# Nanobody designs against histone H1

The target is histone H1 from Agaricomycetidae.

Target sequence: MTAPKKNSATTSKAKTTSGKSHAASHPSWIDMIKECIASHPDDARTGVSRPAIKKFVESKYKIDVNASTNSQLNRAITSGSEKKIFVLPKGPSGKVKLAPKVSHDAAKEVSR

Starting nanobody, numbered sequentially along the chain: QVQLVESGGGLVQPGGSLRLSCAASGFTGPLLSMGWYRQAPGKQRELVARFNFIGETKYADSVKGRFTISGDNAKNTVYLQMNSLKPEDTAVYYCNAVFWVGTPDRDYEQYWGQGTQVTVSS

Predicted starting complex, target first:
């Protein structure tokens, strides 16, 4: 049973019989944020704003912006920052940029 | 091997119009965005316009209202319609494309075209 009508923003009532979609409707939030940042190379140094990320996912993945998706976005930013995927140069409420990948030289020099 | 094929440059009088195009080919990862940059003699290269293939655009303040960027996702091509051209628009215009790579070393990669000359002069 896999014919969800709307994004599962509402509580499960009307026994939709529809479980999760038969195909993922979008990538993980972390991956969508990475894609958004990569699509704005002129903002790579300063990062992208949360409104820009919301507009990106709404336009590309047709994800409605609401309280639930705002929470998912914020959790993904926090989780990605803890995993060193993102950096927030101006603090937890600021813009989001990609963390530097392991430097091709400096990290090698350190490793015994 | 990634190729960016630019066309449409030339000489035009002030107030005239030109249309640039740039087609990307030879890439293996997803094409994320394309844009136009320009460099006039003695100046640094600057962004002119960028298009991300989902309808999102960005323009330099100096060209807003005069230049329009658009894209054809099926052809991996971007166009720059330049209207009301001024002598200060004279520059070499470079196409830029961003491709998703997704390796541990980097998430994306940029490639530049060879440039096309635009000259606005009487």
């Amino acid at each position: 049973m896999t014919a969800p009508k709307k994004n599962s923003a509402t509580t499960s009532k009307a026994k939709t019989t529809s479980g999760k979609s038969h195909a993922a409707s979008h990538p993980s939030w972390i991956d969508m944020i990475k894609e958004c940042i990569a699509s704005h190379p002129d903002d790579a140094r300063t990062g992208v704003s949360r409104p820009a990320i919301k507009k990106f996912v709404e336009s590309k993945y047709k994800i409605d912006v609401n309280a639930s998706t705002n929470s998912q976005l914020n959790r993904a930013i926090t989780s990605g920052s803890e995993k060193k995927i993102f950096v927030l140069p101006k603090g937890p409420s600021g813009k989001v940029k990609l963390a530097p990948k392991v430097s091709h030289d400096a990290a090698k020099e350190v490793s015994r | 091997q990634v190729q960016l094929v630019e066309s449409g440059g030339g000489l035009v009088q002030p107030g005239g119009s030109l249309r640039l195009s740039c087609a990307a080919s030879g890439f293996t990862g997803p094409l994320l965005s394309m844009g136009w940059y320009r460099q006039a003699p003695g100046k640094q290269r600057e962004l002119v316009a960028r298009f991300n293939f989902i309808g999102e655009t960005k323009y330099a303040d100096s060209v807003k209202g005069r230049f329009t960027i658009s894209g054809d996702n099926a052809k991996n091509t971007v166009y720059l319609q330049m209207n009301s051209l001024k002598p200060e628009d004279t520059a070499v215009y470079y196409c830029n494309a961003v491709f998703w790579v997704g390796t541990p070393d980097r998430d994306y990669e940029q490639y530049w075209g060879q440039g096309t000359q635009v000259t606005v002069s009487s």

All structures and binding changes here were predicted by computation, and none was measured.

## CDR1 and CDR2 along the target's helices and loop

Round 1 changed leucine 32 to asparagine in CDR1, and predicted binding was weaker than for the starting design. The leucine had rested against Glu35 and Ala38 on a target helix. The variant could not be placed reliably, so its contacts are unknown, but a polar amide probably covers that surface less well. The starting design remained the reference.

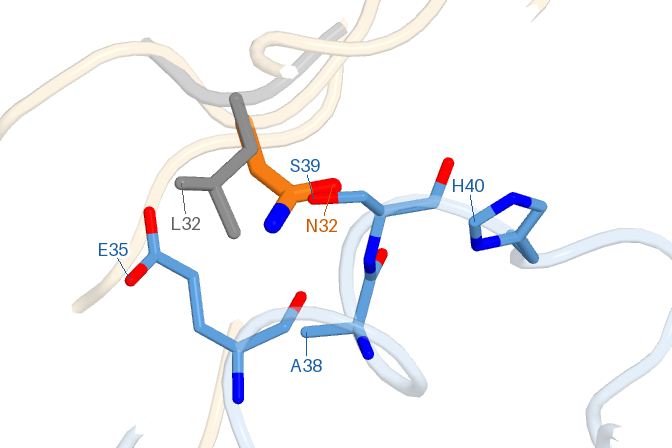
Leucine 32 to asparagine near target Glu35, Ala38 and Ser39, with the variant laid onto the earlier pose, the old side chain gray, the new one orange and target residues blue. Each close-up shows one of several predicted models, with close polar atoms joined by dashes; the text goes by what most predictions agree on, which may be fewer bonds.

In round 2, lysine 58 to arginine in CDR2 was predicted to be beneficial. Both residues formed a salt bridge with Asp43 in a target loop, so the contacts alone do not explain the gain. Arginine's broad guanidinium group may pair better with the carboxylate. This variant became the reference.

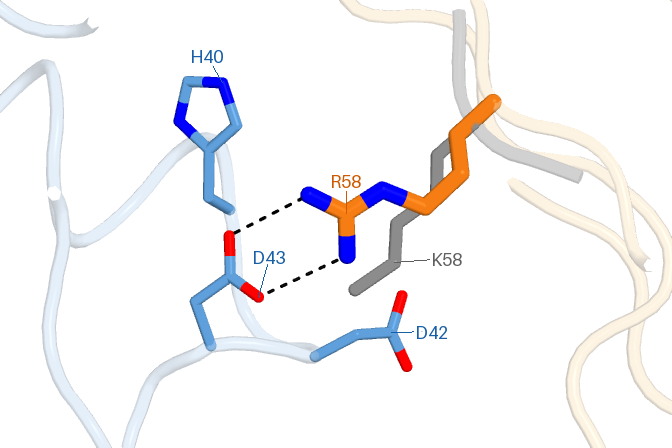
Lysine 58 to arginine, with target His40, Asp42 and Asp43.

Round 3 mutated phenylalanine 53 to valine in CDR2, which was predicted to boost binding greatly. The phenylalanine had made no consistent contact, whereas the valine packed against target Phe56 as the binder shifted. Binder Leu32 also reached target Ser39, while binder Ile54 packed against target Lys55 and binder Glu56 formed a salt bridge with it. The smaller side chain seems to have let CDR2 settle against the helix. Val53 was carried forward.

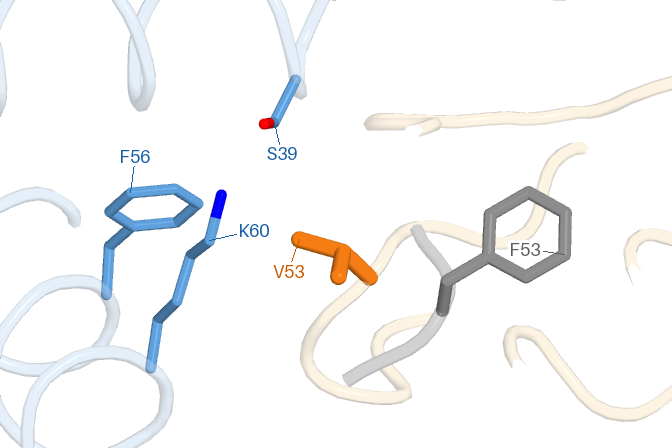
Phenylalanine 53 to valine, with target Ser39, Phe56 and Lys60.

With asparagine 52 to glutamine in round 4, predicted binding was much weaker. The asparagine in CDR2 had only grazed target Ser39 and His40. Glutamine packed on both and hydrogen-bonded to Ser39, but the binder moved. Its Val53 left target Phe56, its Ile54 left target Lys55, and its Glu56 lost a hydrogen bond to target His40. The longer side chain apparently bought local contacts by displacing the rest of CDR2, and Asn52 was kept.

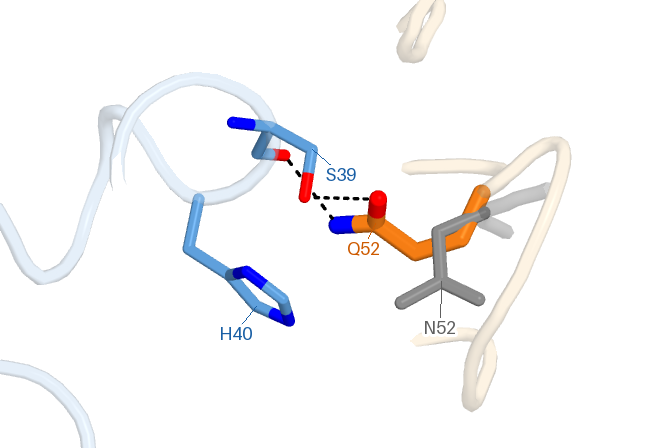
Asparagine 52 to glutamine, with target Ser39 and His40.

## Around target Pro41 and Asp42

Round 5 took arginine 50 to lysine in CDR2, and the variant was far inferior by the score. In the reference, the arginine lay against target Pro41. The lysine instead packed and formed a salt bridge with target Asp42, in a shifted pose. Positive charge was therefore not enough, and arginine's shape against the proline ring may be what mattered.

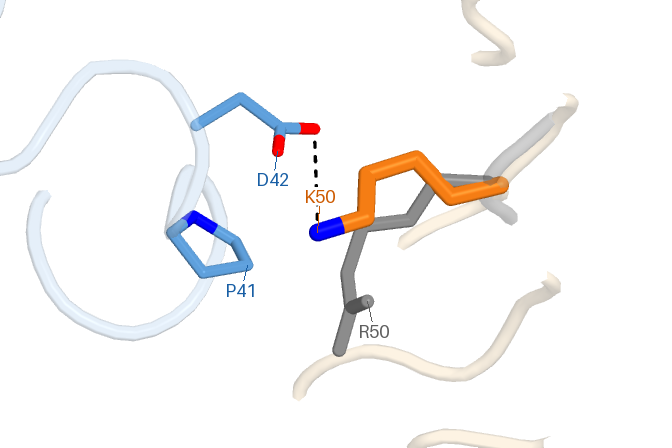
Arginine 50 to lysine near target Pro41 and Asp42, with the old binder laid onto the new pose.

Serine 33 to leucine, the CDR1 mutation of round 6, was predicted to diminish binding sharply. Serine had scarcely met target Ser39 and Pro41, and leucine packed against both. The binder shifted and picked up contacts elsewhere, but its Leu32 lost target Ala38 and Ser39, and its framework Tyr37 lost a hydrogen bond to target Asp42. There was probably too little room for leucine, so the serine stayed.

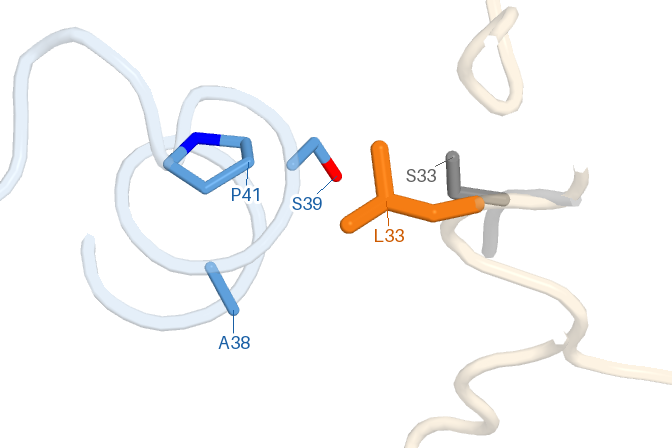
Serine 33 to leucine near target Ala38, Ser39 and Pro41, with the old binder laid onto the new pose.

Round 7 combined arginine 50 to lysine with aspartate 107 to leucine in CDR3, and was predicted to be strongly deleterious. Binder Asp107 had formed salt bridges with target Lys34 and Lys101, which leucine cannot do. No dependable pose emerged, however, and the lysine mutation had already fared badly alone, so the leucine's own effect is unknown.

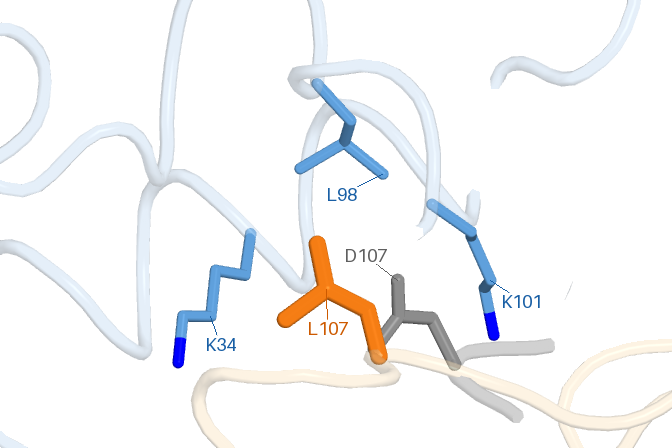
Aspartate 107 to leucine, with target Lys34, Leu98 and Lys101.

In round 8, arginine 50 to methionine together with arginine 58 to glycine gave much weaker predicted binding. The arginines had engaged target Pro41 and Asp43, respectively, and the variant's placement was uncertain. Removing both positive charges beside an acidic loop is a plausible cause, though the loss cannot be divided between them. The round 3 design remained the reference.

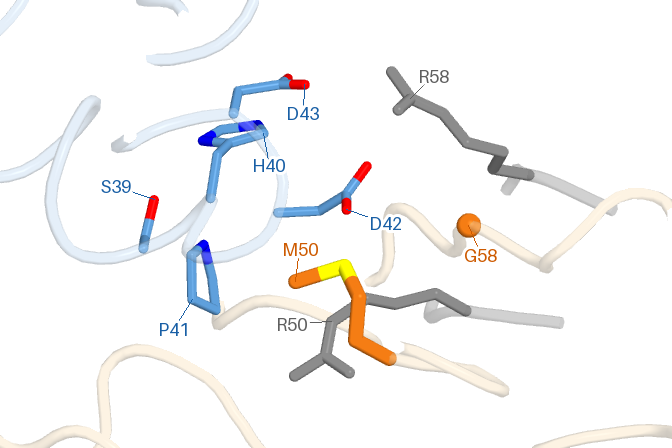
Arginine 50 to methionine and arginine 58 to glycine, with the target stretch from Ser39 to Asp43.

## Between the target's loop and its Lys55 helix

Round 9 paired glutamate 56 to aspartate with arginine 58 to lysine, both in CDR2, and proved inferior by the score. The aspartate retained the hydrogen bond to target His40 and the salt bridge to target Lys55, but no longer packed on that lysine, and the pose moved. Binder Lys58 still paired with target Asp43. Because this also undid round 2, the shorter acid cannot be blamed alone.

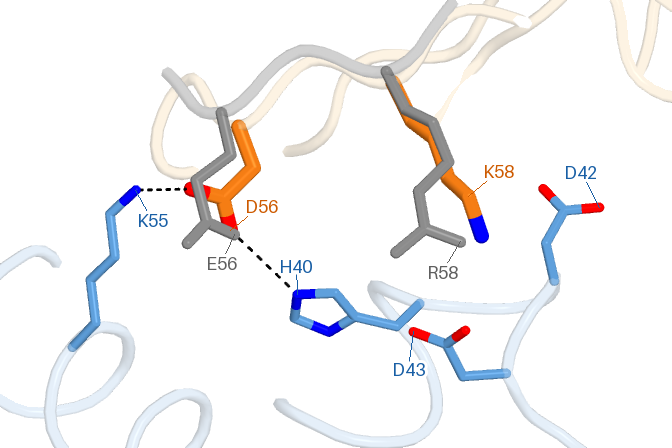
Glutamate 56 to aspartate and arginine 58 to lysine, with target His40, Asp43 and Lys55.

Glutamate 56 to isoleucine in round 10 was predicted to diminish binding greatly. In a shifted pose, isoleucine still packed on target Lys55, but it could neither form the salt bridge nor hydrogen-bond to target His40. This suggested that the carboxylate mattered more than the packing, and Glu56 was retained.

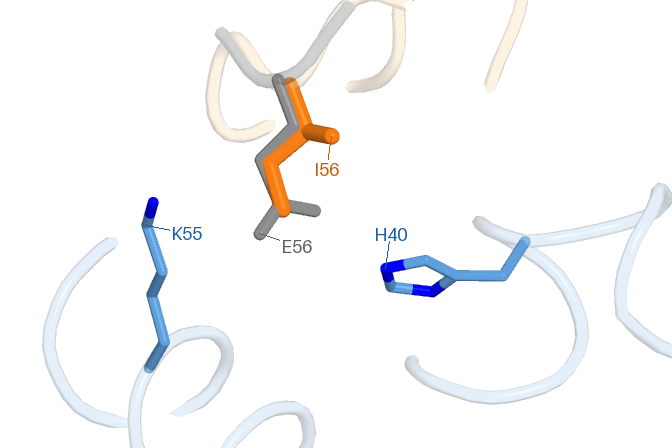
Glutamate 56 to isoleucine, with target His40 and Lys55.

For valine 53 to asparagine in round 11, predicted binding was weaker. Asparagine kept the contact with target Phe56 and added hydrogen bonds to target Glu35 and Ser39, yet the pose changed and binder Ile54 came off target Lys55. The new bonds may not have repaid the cost of burying an amide. Compact, nonpolar valine seemed to suit this site better than either asparagine or phenylalanine.

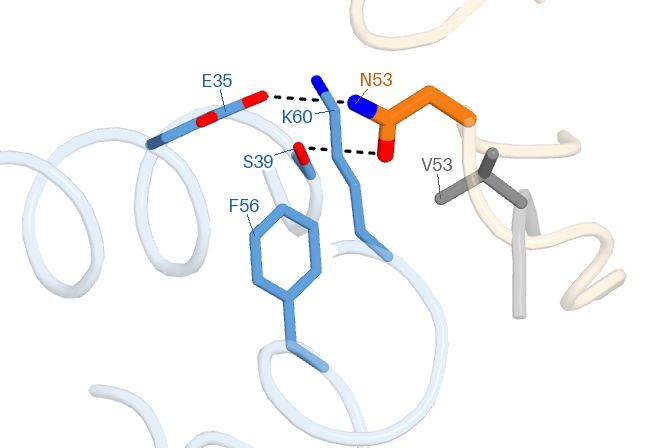
Valine 53 to asparagine, with target Glu35, Ser39, Phe56 and Lys60.

Round 12 introduced serine 33 to arginine and arginine 50 to serine, a pair predicted to be highly deleterious. Binder Arg33 packed on target Ser39 and Pro41 and formed a salt bridge with Asp42, while binder Ser50 made no lasting contact. The binder shifted, and its Val98 lost target Pro41. An arginine reaching from CDR1 apparently could not substitute for the one in CDR2, although either mutation could have caused the loss. The reference was unchanged.

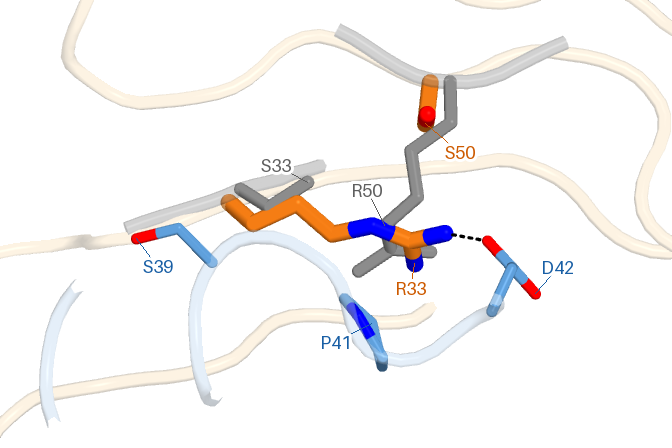
Serine 33 to arginine and arginine 50 to serine, with target Ser39, Pro41 and Asp42.

## The CDR3 and CDR2 flanks

Round 13 changed aspartate 107 to threonine and tyrosine 108 to histidine in CDR3, and predicted binding was stronger. Threonine gave up the salt bridges to target Lys34 and Lys101 but packed on Lys34 and Leu98. Histidine kept the tyrosine's contact with target Ala38 and released Leu98. As the pose adjusted, binder Val53 gained target Lys60. Exposed salt bridges often contribute little, so better seating may have outweighed them. Neither mutation was tested alone, and both entered the new reference.

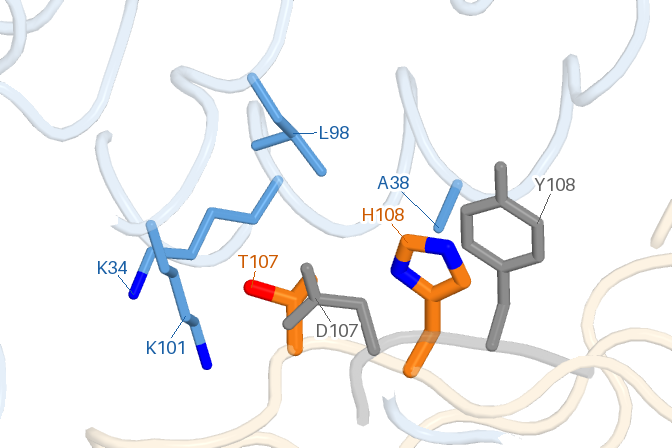
Aspartate 107 to threonine and tyrosine 108 to histidine, with target Lys34, Ala38, Leu98 and Lys101.

In round 14, glutamate 56 to tyrosine was far inferior by the score. The tyrosine packed against target His40 in a shifted pose, without the glutamate's hydrogen bond to it or any contact with target Lys55. As with isoleucine, an uncharged side chain seemed unable to link these partners. Glu56 stayed.

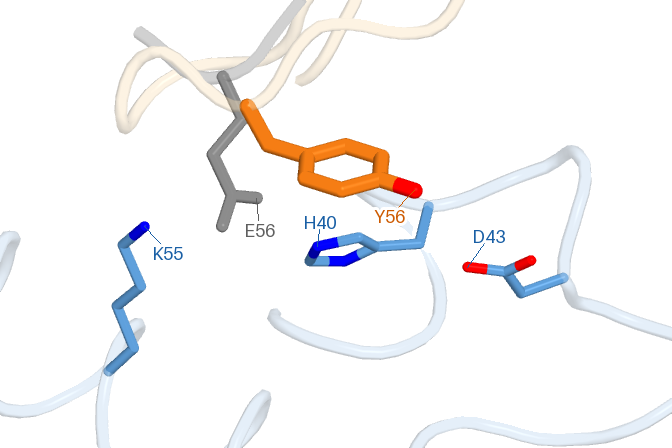
Glutamate 56 to tyrosine, with target His40, Asp43 and Lys55.

Arginine 106 to lysine in CDR3, tried in round 15, was predicted to be neutral. Each side chain only brushed target Lys101, so a swap that preserved charge at the rim probably had little to alter. The reference kept its arginine.

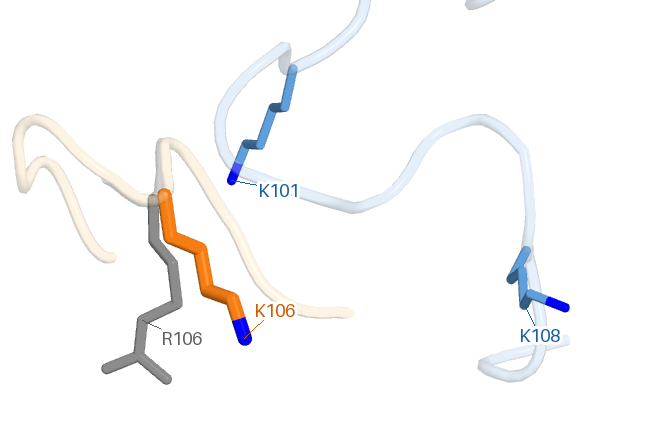
Arginine 106 to lysine, with target Lys101 and Lys108.

Round 16 mutated proline 104 to phenylalanine, also in CDR3, and was predicted to diminish binding. Neither residue held a contact with the target. The backbone of binder Arg106 gained a hydrogen bond to target Lys34, but binder Thr107 lost its packing on target Lys34 and Leu98. The proline, which was retained, may have helped indirectly by holding the loop's shape.

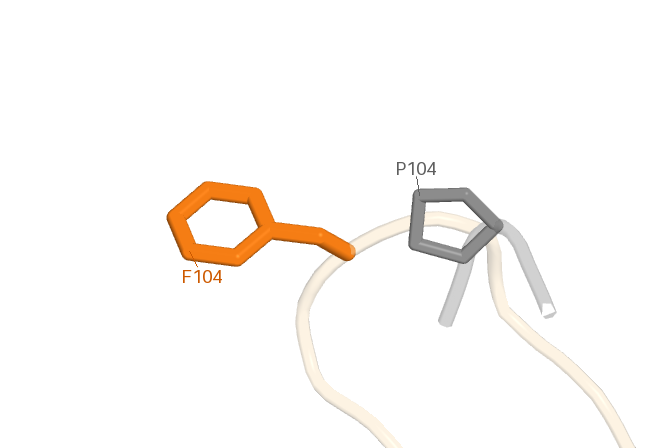
Proline 104 to phenylalanine, with the old binder laid onto the new pose and no target residue close enough to be drawn.

With isoleucine 54 to histidine in round 17, predicted binding was far weaker. Isoleucine in CDR2 had packed across target Lys55, Phe56, Ser59 and Lys60. Histidine kept Phe56 and Ser59, with a backbone hydrogen bond to the latter, but lost both lysines. The pose shifted, separating binder Asn52 from target Ser39 and binder Val53 from target Phe56. A flat, polar ring probably fitted this patch less well than a branched aliphatic chain.

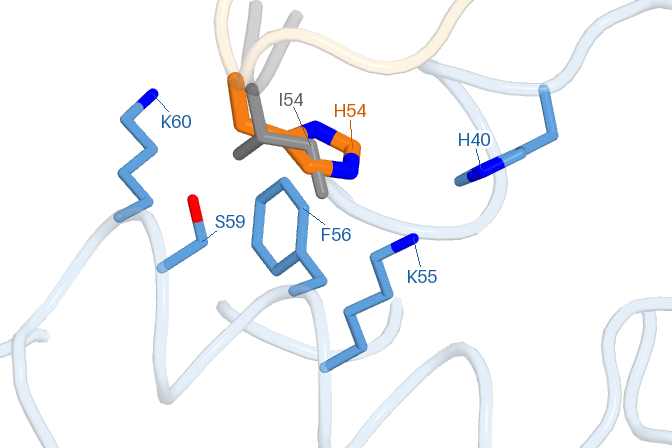
Isoleucine 54 to histidine, with target Lys55, Phe56, Ser59 and Lys60.

## The whole interface

The best design overall came from round 13 and carried lysine 58 to arginine, phenylalanine 53 to valine, aspartate 107 to threonine and tyrosine 108 to histidine. Its interface was modelled with confidence, and its predicted binding was far stronger than that of the starting design.

Final sequence: QVQLVESGGGLVQPGGSLRLSCAASGFTGPLLSMGWYRQAPGKQRELVARFNVIGETRYADSVKGRFTISGDNAKNTVYLQMNSLKPEDTAVYYCNAVFWVGTPDRTHEQYWGQGTQVTVSS

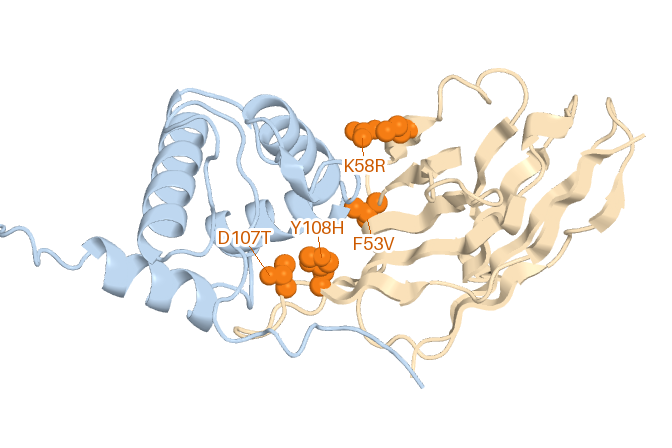
The final complex, with the target pale blue, the binder pale orange and the side chains that differ from the start as orange spheres.

Against the target helix bearing Phe56, the predictions favor aliphatic side chains, valine at binder position 53 and isoleucine at 54. Beside them, they favor glutamate at 56, linking target His40 and Lys55. At the acidic target loop, they favor arginine at binder position 50, which in the final design packed on Pro41 and paired with Asp42, and at 58, opposite Asp43. Framework Tyr37 and Leu47 also met target Asp42, though neither was varied.

Along the target helix from Lys34 to Ser39, the predictions favor leucine at binder position 32 and the Thr107 and His108 pair, alongside the untested binder residues Val98 and Trp100. They argue against enlarging binder Ser33 or Asn52, replacing Arg50, removing the acid at 56, putting polar groups at 32, 53 or 54, or exchanging Pro104 for a bulky aromatic. Throughout, a new hydrogen bond or salt bridge was a poor guide to predicted binding when it disturbed the neighboring packing.